Client: An arginine on one of the target's helices meets three side chains of my nanobody. How do edits around that site fare? The target is a helix-turn-helix transcriptional regulator from Steroidobacteraceae, possibly just one domain.

Target sequence: MSTIRAESKRYFAALGAHICQLRKARGMTQAELSRAIGVSQQAVFAYELGERRVSVLILARVAKVFAMPVEQLIGMARPVHDRKRRVSHRAIRHAERLMALSKTQQRFVVRILDLLEDRSAAGK

Starting nanobody: QVQLVESGGGLVQVGGSLRLSCVVSGSDFSFILMGWYRQAPGKRREMVADIFNTGTLFYAGSVKGRFTISRDNAKKTSYLQMNNVKPEDTGVYYCRLLRGRDYWGQGTQVTVSS

Structure prediction before any mutation:
């Protein structure tokens, strides 16, 4: 059984690695990301290594720089031992399509998912 | 395909003002970073001012308080307002756009004369 501290360490290591990958994919240096989010370059280095926890405020700024919702950014991070549950790039693309819909349309899609998940249960 | 067209460079007297413009063409006006860089003879190209897609602005210490970066999204244009110019501001000024990769303008010469 992992403790909360051990889980937190694994999570921020995974999140840091994903931030590094996303930053590089966008052609940004650590210095540029640090300026965009208002922290030192040393802080970005530490975040990407998982040696410093990313505050909610900084995470929101990172998500804004990468032009993605914060929930998508945190949903891409997972502990290394949970790799099989990693959200694929295709799943991320579909999630983005869902978020572009109206709230009413989103609720409709969720109700379809609920229906499909309940097919084997007694009742409708 | 993405092209940057700079204008506004030229000769300016010490203490004067100059406004540089950079028009982006070839696609929509999306970016992670849009900035102005400069290179003096015999020196490395240095950042002067950046504007990020978050709205955050950043200036080199040597120009803070004197230069202002801004943008007009409708015109797809970035501006660098240069006030109280000094001889050390002399150089070639480049517009930069970061959008998956770097795009650079051809540069515009700014010469500060005493």
């Amino acid at each position: 059984m992992s403790t909360i501290r051990a889980e937190s360490k694994r999570y921020f290591a995974a999140l840091g690695a994903h931030i590094c990958q996303l930053r590089k994919a966008r052609g940004m240096t650590q210095a540029e990301l640090s300026r965009a989010i208002g922290v030192s370059q040393q802080a970005v280095f530490a975040y990407e290594l998982g040696e410093r926890r990313v505050s909610v405020l900084i995470l929101a700024r990172v998500a804004k720089v990468f032009a993605m919702p914060v929930e998508q950014l945190i949903g891409m991070a997972r502990p290394v031992h949970d790799r099989k549950r990693r959200v694929s790039h295709r799943a991320i693309r579909h999630a983005e399509r869902l978020m572009a819909l109206s709230k009413t349309q989103q609720r409709f899609v969720v109700r379809i998912l609920d229906l499909l998940e309940d097919r084997s249960a007694a009742g409708k | 395909q993405v092209q940057l067209v700079e204008s506004g460079g030229g000769l300016v007297q010490v203490g004067g003002s100059l406004r540089l413009s950079c028009v982006v063409s070839g696609s929509d006006f999306s970016f992670i970073l849009m900035g102005w860089y400069r290179q003096a003879p015999g020196k490395r190209r240095e950042m002067v001012a950046d504007i990020f897609n978050t709205g955050t602005l950043f200036y080199a210490g040597s120009v803070k308080g004197r230069f202002t970066i801004s943008r007009d999204n409708a015109k797809k244009t970035s501006y660098l307002q240069m006030n109280n110019v000094k001889p050390e501001d002399t150089g070639v000024y480049y517009c930069r756009l970061l959008r998956g990769r770097d795009y650079w303008g051809q540069g515009t010469q700014v010469t500060v004369s005493s």

Consultant: Every structure, gain and loss here is a computational estimate, not a measurement. Numbering runs sequentially along each chain, with no antibody scheme.

That arginine is target Arg35. In the binder's CDR2 loop, Asp50 forms a salt bridge with it, while Phe52 and Phe58 lie against it. Nearby, target Glu32 pairs with binder Arg96 in CDR3. Edits always refer to the binder, and each candidate is compared with the parent sequence, the best design so far.

Client: What happens with Asp28Thr, Thr56Val and Gly100Ser?

Consultant: Predicted binding is weaker. In the parent, binder Asp28 has no steady contact, Thr56 hydrogen-bonds to the backbone of target Ala36, and binder Gly100 grazes target Ala25, Arg26 and Gly27. Valine lacks threonine's hydroxyl, which may matter, but the candidate has no reliable pose to check.

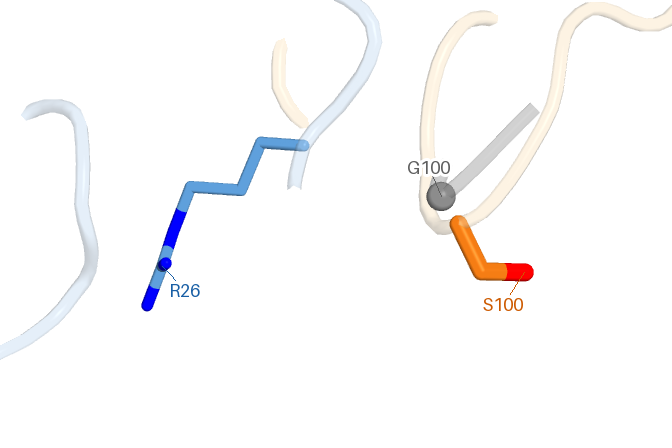
Gly100Ser near target Arg26, laid onto the parent pose, with the old side chain gray, the new one orange and target residues blue. Only one of the repeated predictions is pictured each time, with dashes for its possible hydrogen bonds; the description keeps to bonds found in a majority of the models.

Client: And Ile32Leu with Thr56Val and Gly100Ser?

Consultant: Computed binding goes down. Binder Ile32, in CDR1, rests against target Arg26 and Met28; where leucine would sit is uncertain. The two edits shared with the previous candidate fall under suspicion, though neither is tested alone.

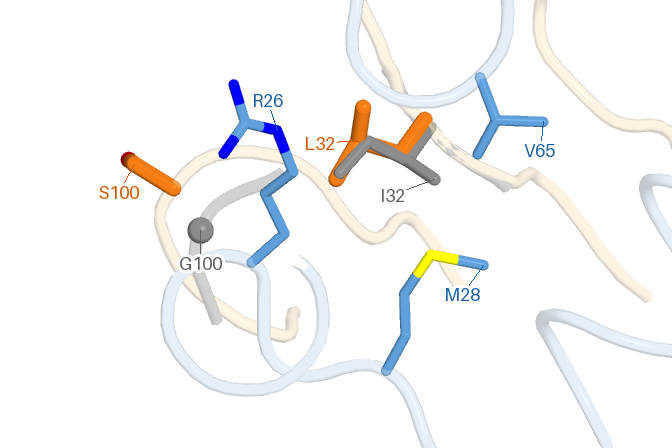
Ile32Leu and Gly100Ser on the parent pose, with target Arg26, Met28 and Val65.

Client: What about Ile32Gly, Asp50Gln and Phe58Tyr?

Consultant: That is a poorer predicted binder, with no dependable placement. Glycine removes the side chain lying against target Arg26 and Met28, and glutamine removes the charge paired with target Arg35. Either loss could outweigh whatever tyrosine does beside that arginine.

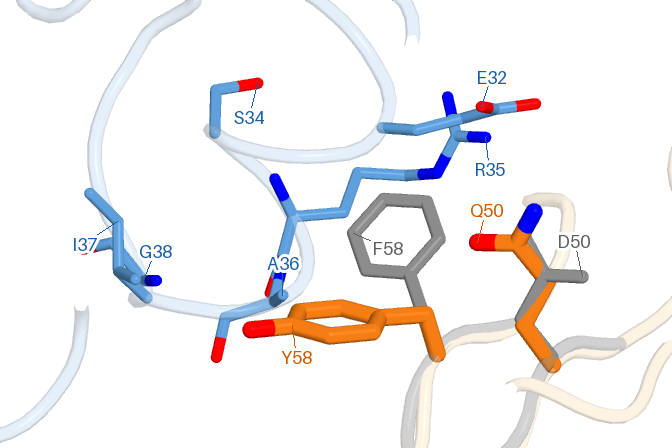
Phe58Tyr and Asp50Gln on the parent pose, around target Glu32, Arg35 and Ala36.

Client: How do Asp50Glu, Phe58Tyr and Arg96Lys fare?

Consultant: The modelled interface improves greatly, and this becomes the parent sequence. The main pairings persist: binder Glu50 bridges to target Arg35, binder Tyr58 lies against that arginine, and binder Lys96 bridges to target Glu32. Glutamate reaches farther than aspartate, lysine has a more compact charged tip than arginine, and tyrosine adds a hydroxyl, so the same partners may fit more comfortably.

No single edit can take the credit, and the contacts alone don't explain so large a gain. Indeed, target Glu32 loses its contact with binder Phe52 and now has like charges nearby, binder Glu50 and Asp102.

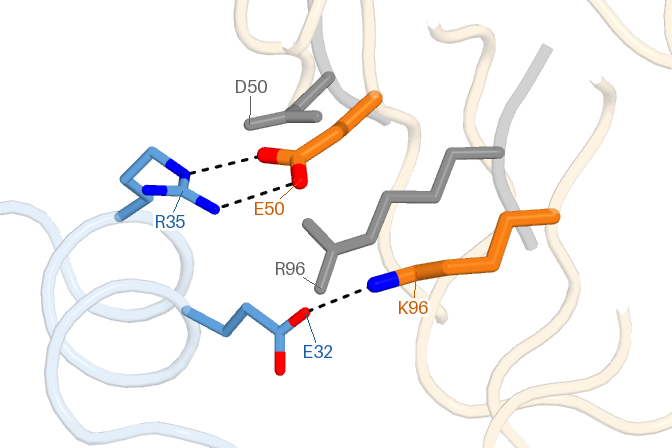
Asp50Glu and Arg96Lys with target Glu32 and Arg35.

Client: From there, what do Phe52Leu, Asn53Ala and Thr54Asp do?

Consultant: Predicted binding is far weaker, and no trustworthy pose emerges. In the parent, these CDR2 residues span a helical surface of the target: the ring covers Arg35 and Ala36, the asparagine hydrogen-bonds to the Val65 backbone, and the threonine meets Lys64 and Val65. Losing the ring and amide while adding a charge probably disrupts that fit.

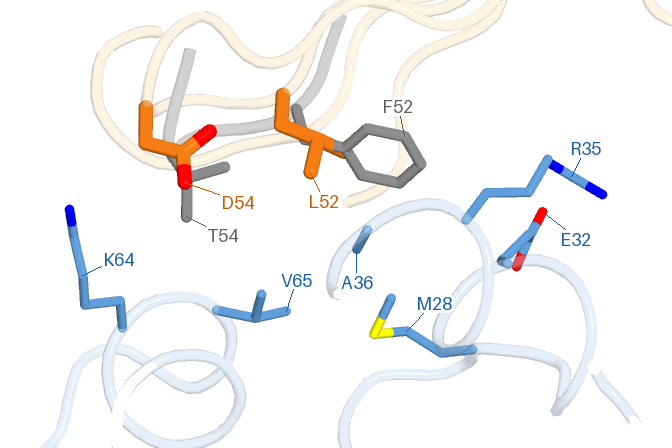
Phe52Leu and Thr54Asp on the parent pose, with target Arg35, Ala36, Lys64 and Val65.

Client: Suppose the edits are Ile32Leu, Glu50Asp and Gly100Asn.

Consultant: The modelled interface deteriorates. Leucine still meets target Arg26 and Met28, aspartate keeps the bridge to target Arg35, and asparagine only brushes the surface, as glycine does. Binder Met47 and Phe52 even gain contacts with target Arg35 and Glu32, respectively, so the contacts leave the decline unexplained.

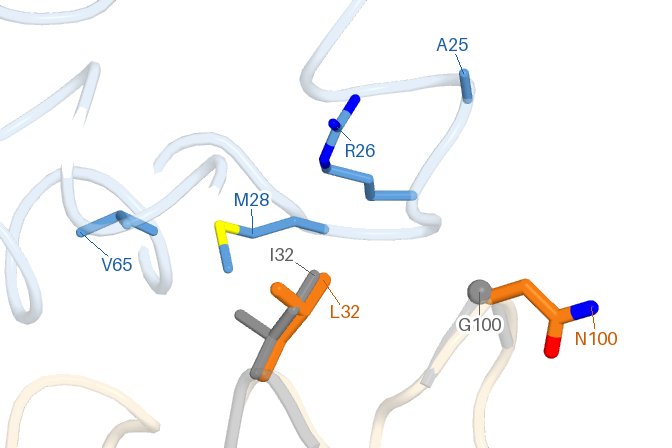
Ile32Leu and Gly100Asn with target Ala25, Arg26 and Met28.

Client: What of Glu50Asp, Phe52Thr and Tyr58Trp?

Consultant: Computed binding goes down sharply. Both rings that contact target Arg35 change, one to a small polar group and one to a bulkier ring, while its acidic partner shortens. That may dismantle the arginine's niche, although the candidate cannot be placed with confidence.

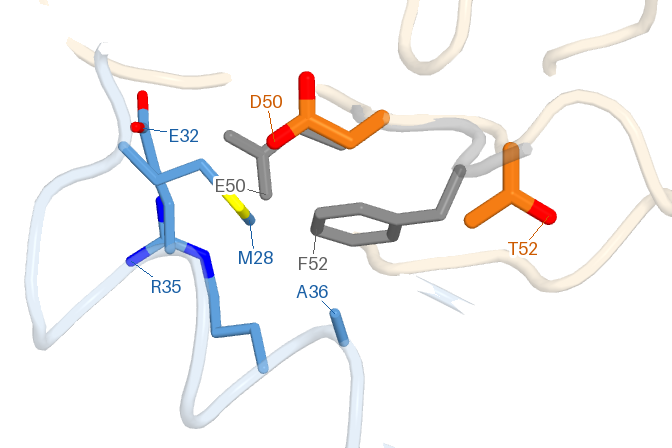
Phe52Thr and Glu50Asp on the parent pose, beside target Glu32, Arg35 and Ala36.

Client: And Asn53Ser, Tyr58His and Asp102Thr?

Consultant: This candidate is a poorer predicted binder. Histidine stays against target Arg35 and adds a hydrogen bond to its backbone, while threonine removes a like charge near target Glu32. Serine, however, loses the bond to the backbone of target Val65, perhaps because it is too short. That is a plausible cost, though not an isolated one.

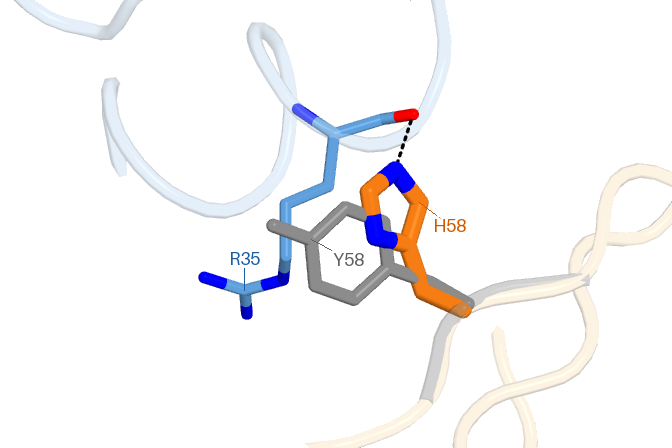
Tyr58His at target Arg35, with the parent laid onto the new pose.

Client: How about Phe29Ser, Glu50Asp and Tyr58Asn?

Consultant: Predicted binding is weaker. Binder position 29 has no steady contact before or after, and target Arg35 keeps both its salt bridge and its contact with binder position 58. The smaller side chains may enclose it less well, or binder Phe29 may support its own loop; the contacts don't settle it.

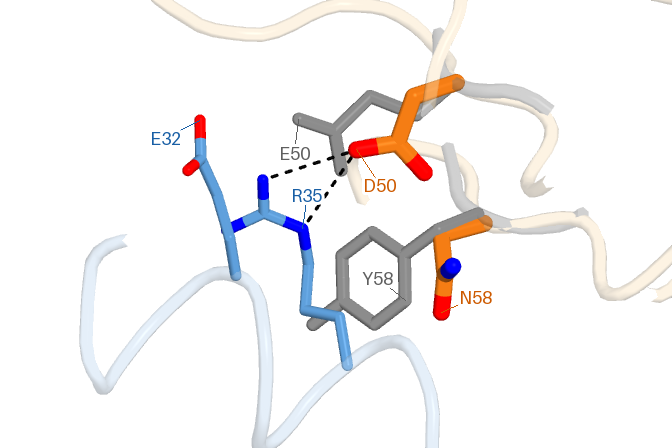
Glu50Asp and Tyr58Asn with target Glu32 and Arg35.

Client: What follows from Asn53Leu, Tyr58Asn and Gly100Ser?

Consultant: The modelled interface deteriorates badly, leaving no credible pose. Leucine resembles asparagine in size, but its side chain cannot hydrogen-bond to the backbone of target Val65. The ring beside target Arg35 also goes, and a side chain appears near target Arg26, so the blame may be shared.

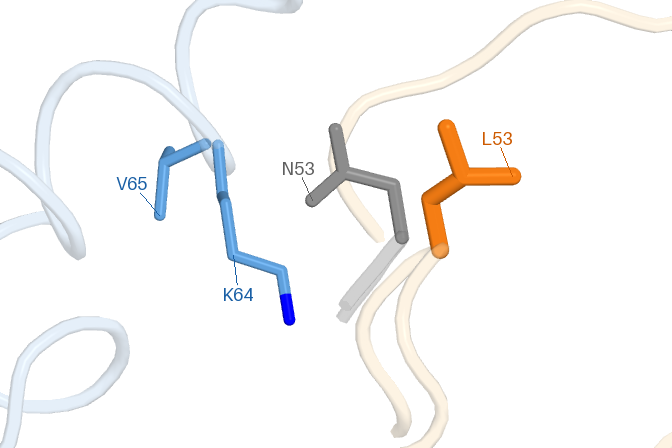
Asn53Leu on the parent pose, next to target Lys64 and Val65.

Client: And Glu50Asp, Asn53Ala and Thr56Ile?

Consultant: It is a far poorer predicted binder. Aspartate retains the bridge to target Arg35, which also gains a contact with binder Met47. Isoleucine only skims target Arg35 and Ala36, like the parent's threonine. The evident loss is the bond to target Val65, which again suggests that binder Asn53 matters.

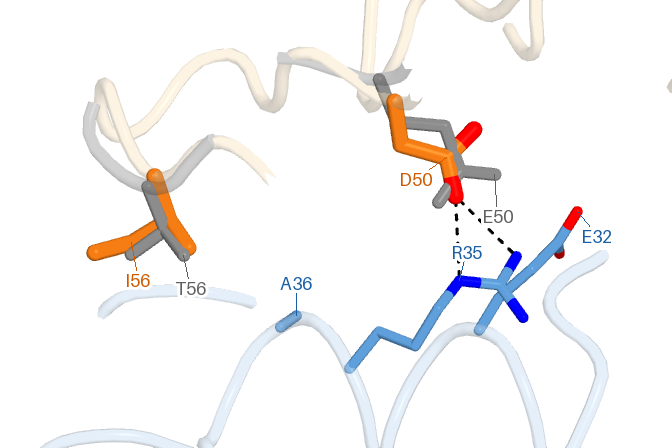
Glu50Asp and Thr56Ile with target Glu32, Arg35 and Ala36.

Client: What do Glu50Ile, Leu98Ile and Gly100Val give?

Consultant: Computed binding goes down steeply, and the pose is unresolved. Isoleucine cannot replace the salt bridge to target Arg35. In CDR3, binder Leu98 lies on target Gly27 and Met28, with binder Gly100 close by; side chains that branch near the backbone might crowd this target loop.

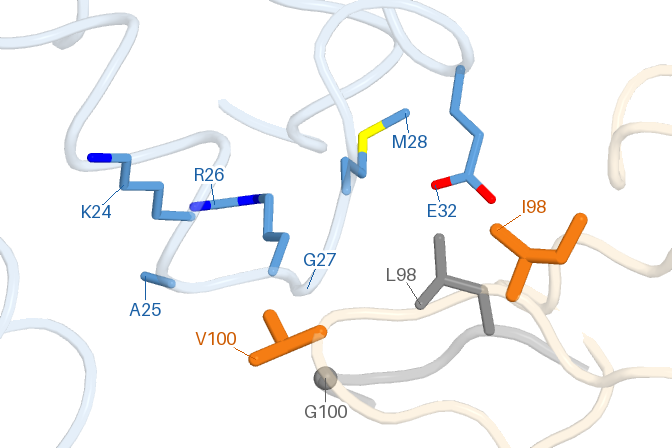
Gly100Val and Leu98Ile on the parent pose, along target Arg26, Gly27 and Met28.

Client: What about Asp28Leu, Thr56Arg and Asp102Ser?

Consultant: Predicted binding is stronger, and all three edits enter the parent sequence. Arginine settles against target Ala36, which threonine only grazes, despite approaching the like charge of target Arg61. Serine makes no steady contact but removes an acid near target Glu32, and binder position 28 has no steady partner either way. Closer packing or reduced repulsion could explain the gain, but their shares are unknown.

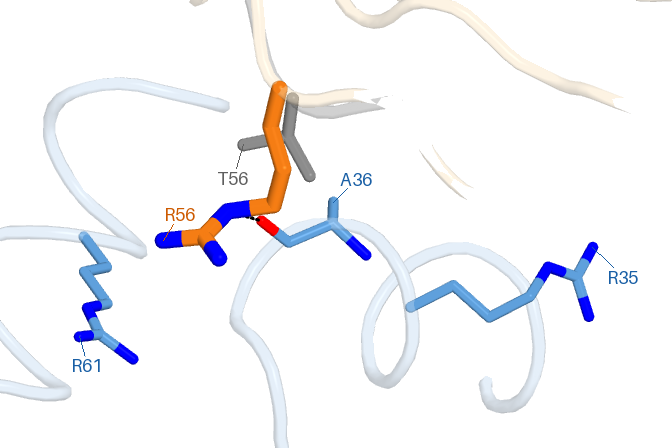
Thr56Arg with target Arg35, Ala36 and Arg61.

Client: How does that parent take Leu33Ile, Glu50Ala and Arg56Asn?

Consultant: The modelled interface deteriorates severely. Alanine gives up the bridge to target Arg35, isoleucine reshapes a side chain resting on target Glu32, and asparagine shortens the one reaching target Ala36. Without a reliable pose, the missing charge is only a likely contributor.

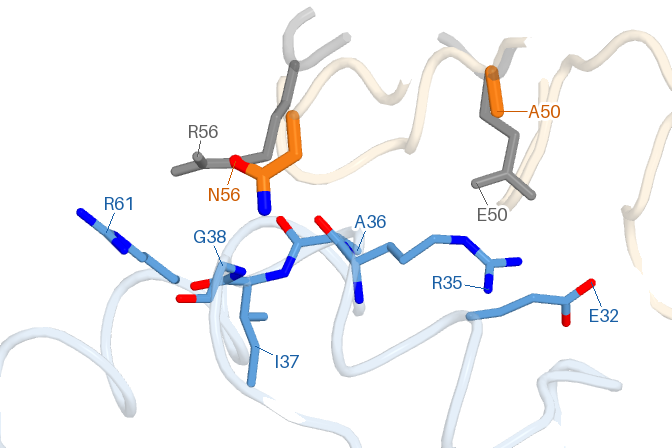
Arg56Asn and Glu50Ala on the parent pose, near target Arg35, Ala36 and Arg61.

Client: And Arg56Ile, Tyr58Arg and Lys96Tyr?

Consultant: Predicted binding is much weaker, and the nanobody sits differently. In place of target Ala36, Arg35 and Glu32, isoleucine meets target Gln21 and Leu22, arginine brushes target Ala17, and tyrosine grazes target Arg10. Removing the lysine's salt bridge and putting a positive charge beside target Arg35 plausibly disfavors the original site.

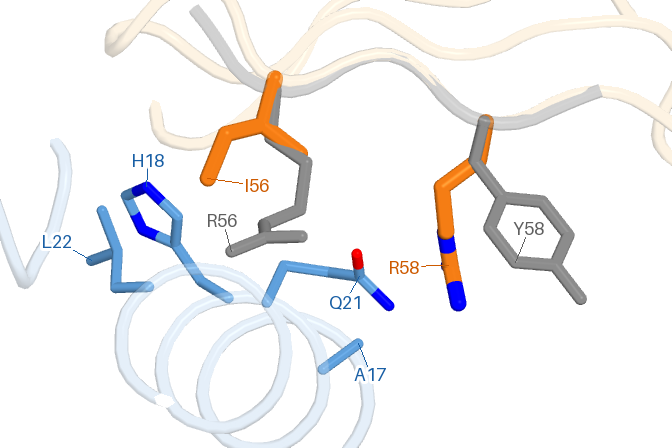
Arg56Ile and Tyr58Arg near target Ala17, Gln21 and Leu22, with the parent laid onto the new pose.

Client: What happens with Ile32Pro, Leu33Phe and Glu50Lys?

Consultant: Computed binding goes down a long way, with no convincing placement. Lysine reverses the charge facing target Arg35, probably turning attraction into repulsion. Proline may also distort CDR1 where it meets target Arg26 and Met28, and phenylalanine may crowd target Glu32.

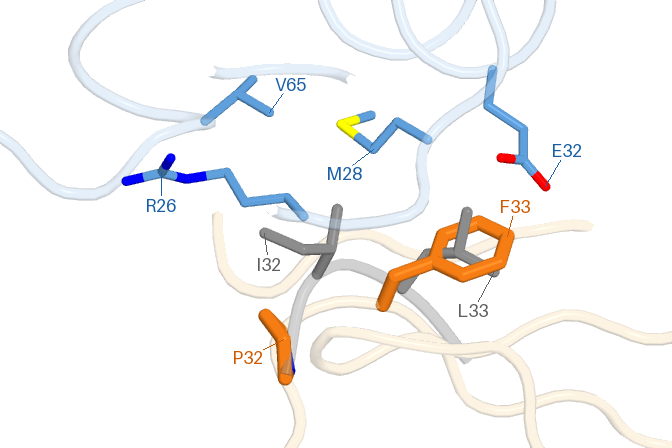
Ile32Pro and Leu33Phe on the parent pose, with target Arg26, Met28 and Glu32.

Client: Which design comes out best overall?

Consultant: The one carrying Asp28Leu, Asp50Glu, Thr56Arg, Phe58Tyr, Arg96Lys and Asp102Ser. It is a far better predicted binder than the start, although confidence in its modelled interface is only moderate.

Final sequence: QVQLVESGGGLVQVGGSLRLSCVVSGSLFSFILMGWYRQAPGKRREMVAEIFNTGRLYYAGSVKGRFTISRDNAKKTSYLQMNNVKPEDTGVYYCKLLRGRSYWGQGTQVTVSS

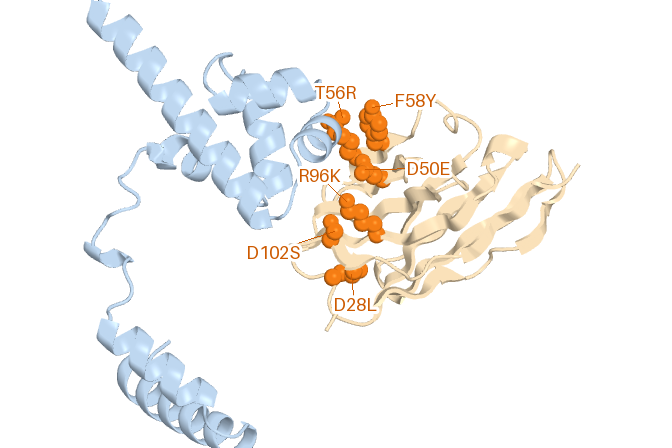
The whole final complex, target pale blue and binder pale orange, with side chains that differ from the start as orange spheres.

Client: So what does this target want from a binder?

Consultant: The predictions favor two salt bridges: an acid at binder position 50 for target Arg35, and a base at binder position 96 for target Glu32, with glutamate and lysine the best pairing seen. They favor aromatic rings against that arginine, binder Phe52 and Tyr58, and the amide of binder Asn53 for the backbone of target Val65.

Around this core, the best model keeps aliphatic Ile32, Leu33 and Leu98 on the binder against the target stretch from Arg26 to Glu32, and binder Thr54 against target Lys64 and Val65. It also has a long arginine at binder position 56, glycine at 100 and neutral serine at 102.

The predictions disfavor removing or reversing either bridging charge, shrinking the rings, replacing binder Asn53, or adding bulk at binder position 100. Because the edits always come in groups, each single-position preference remains an inference.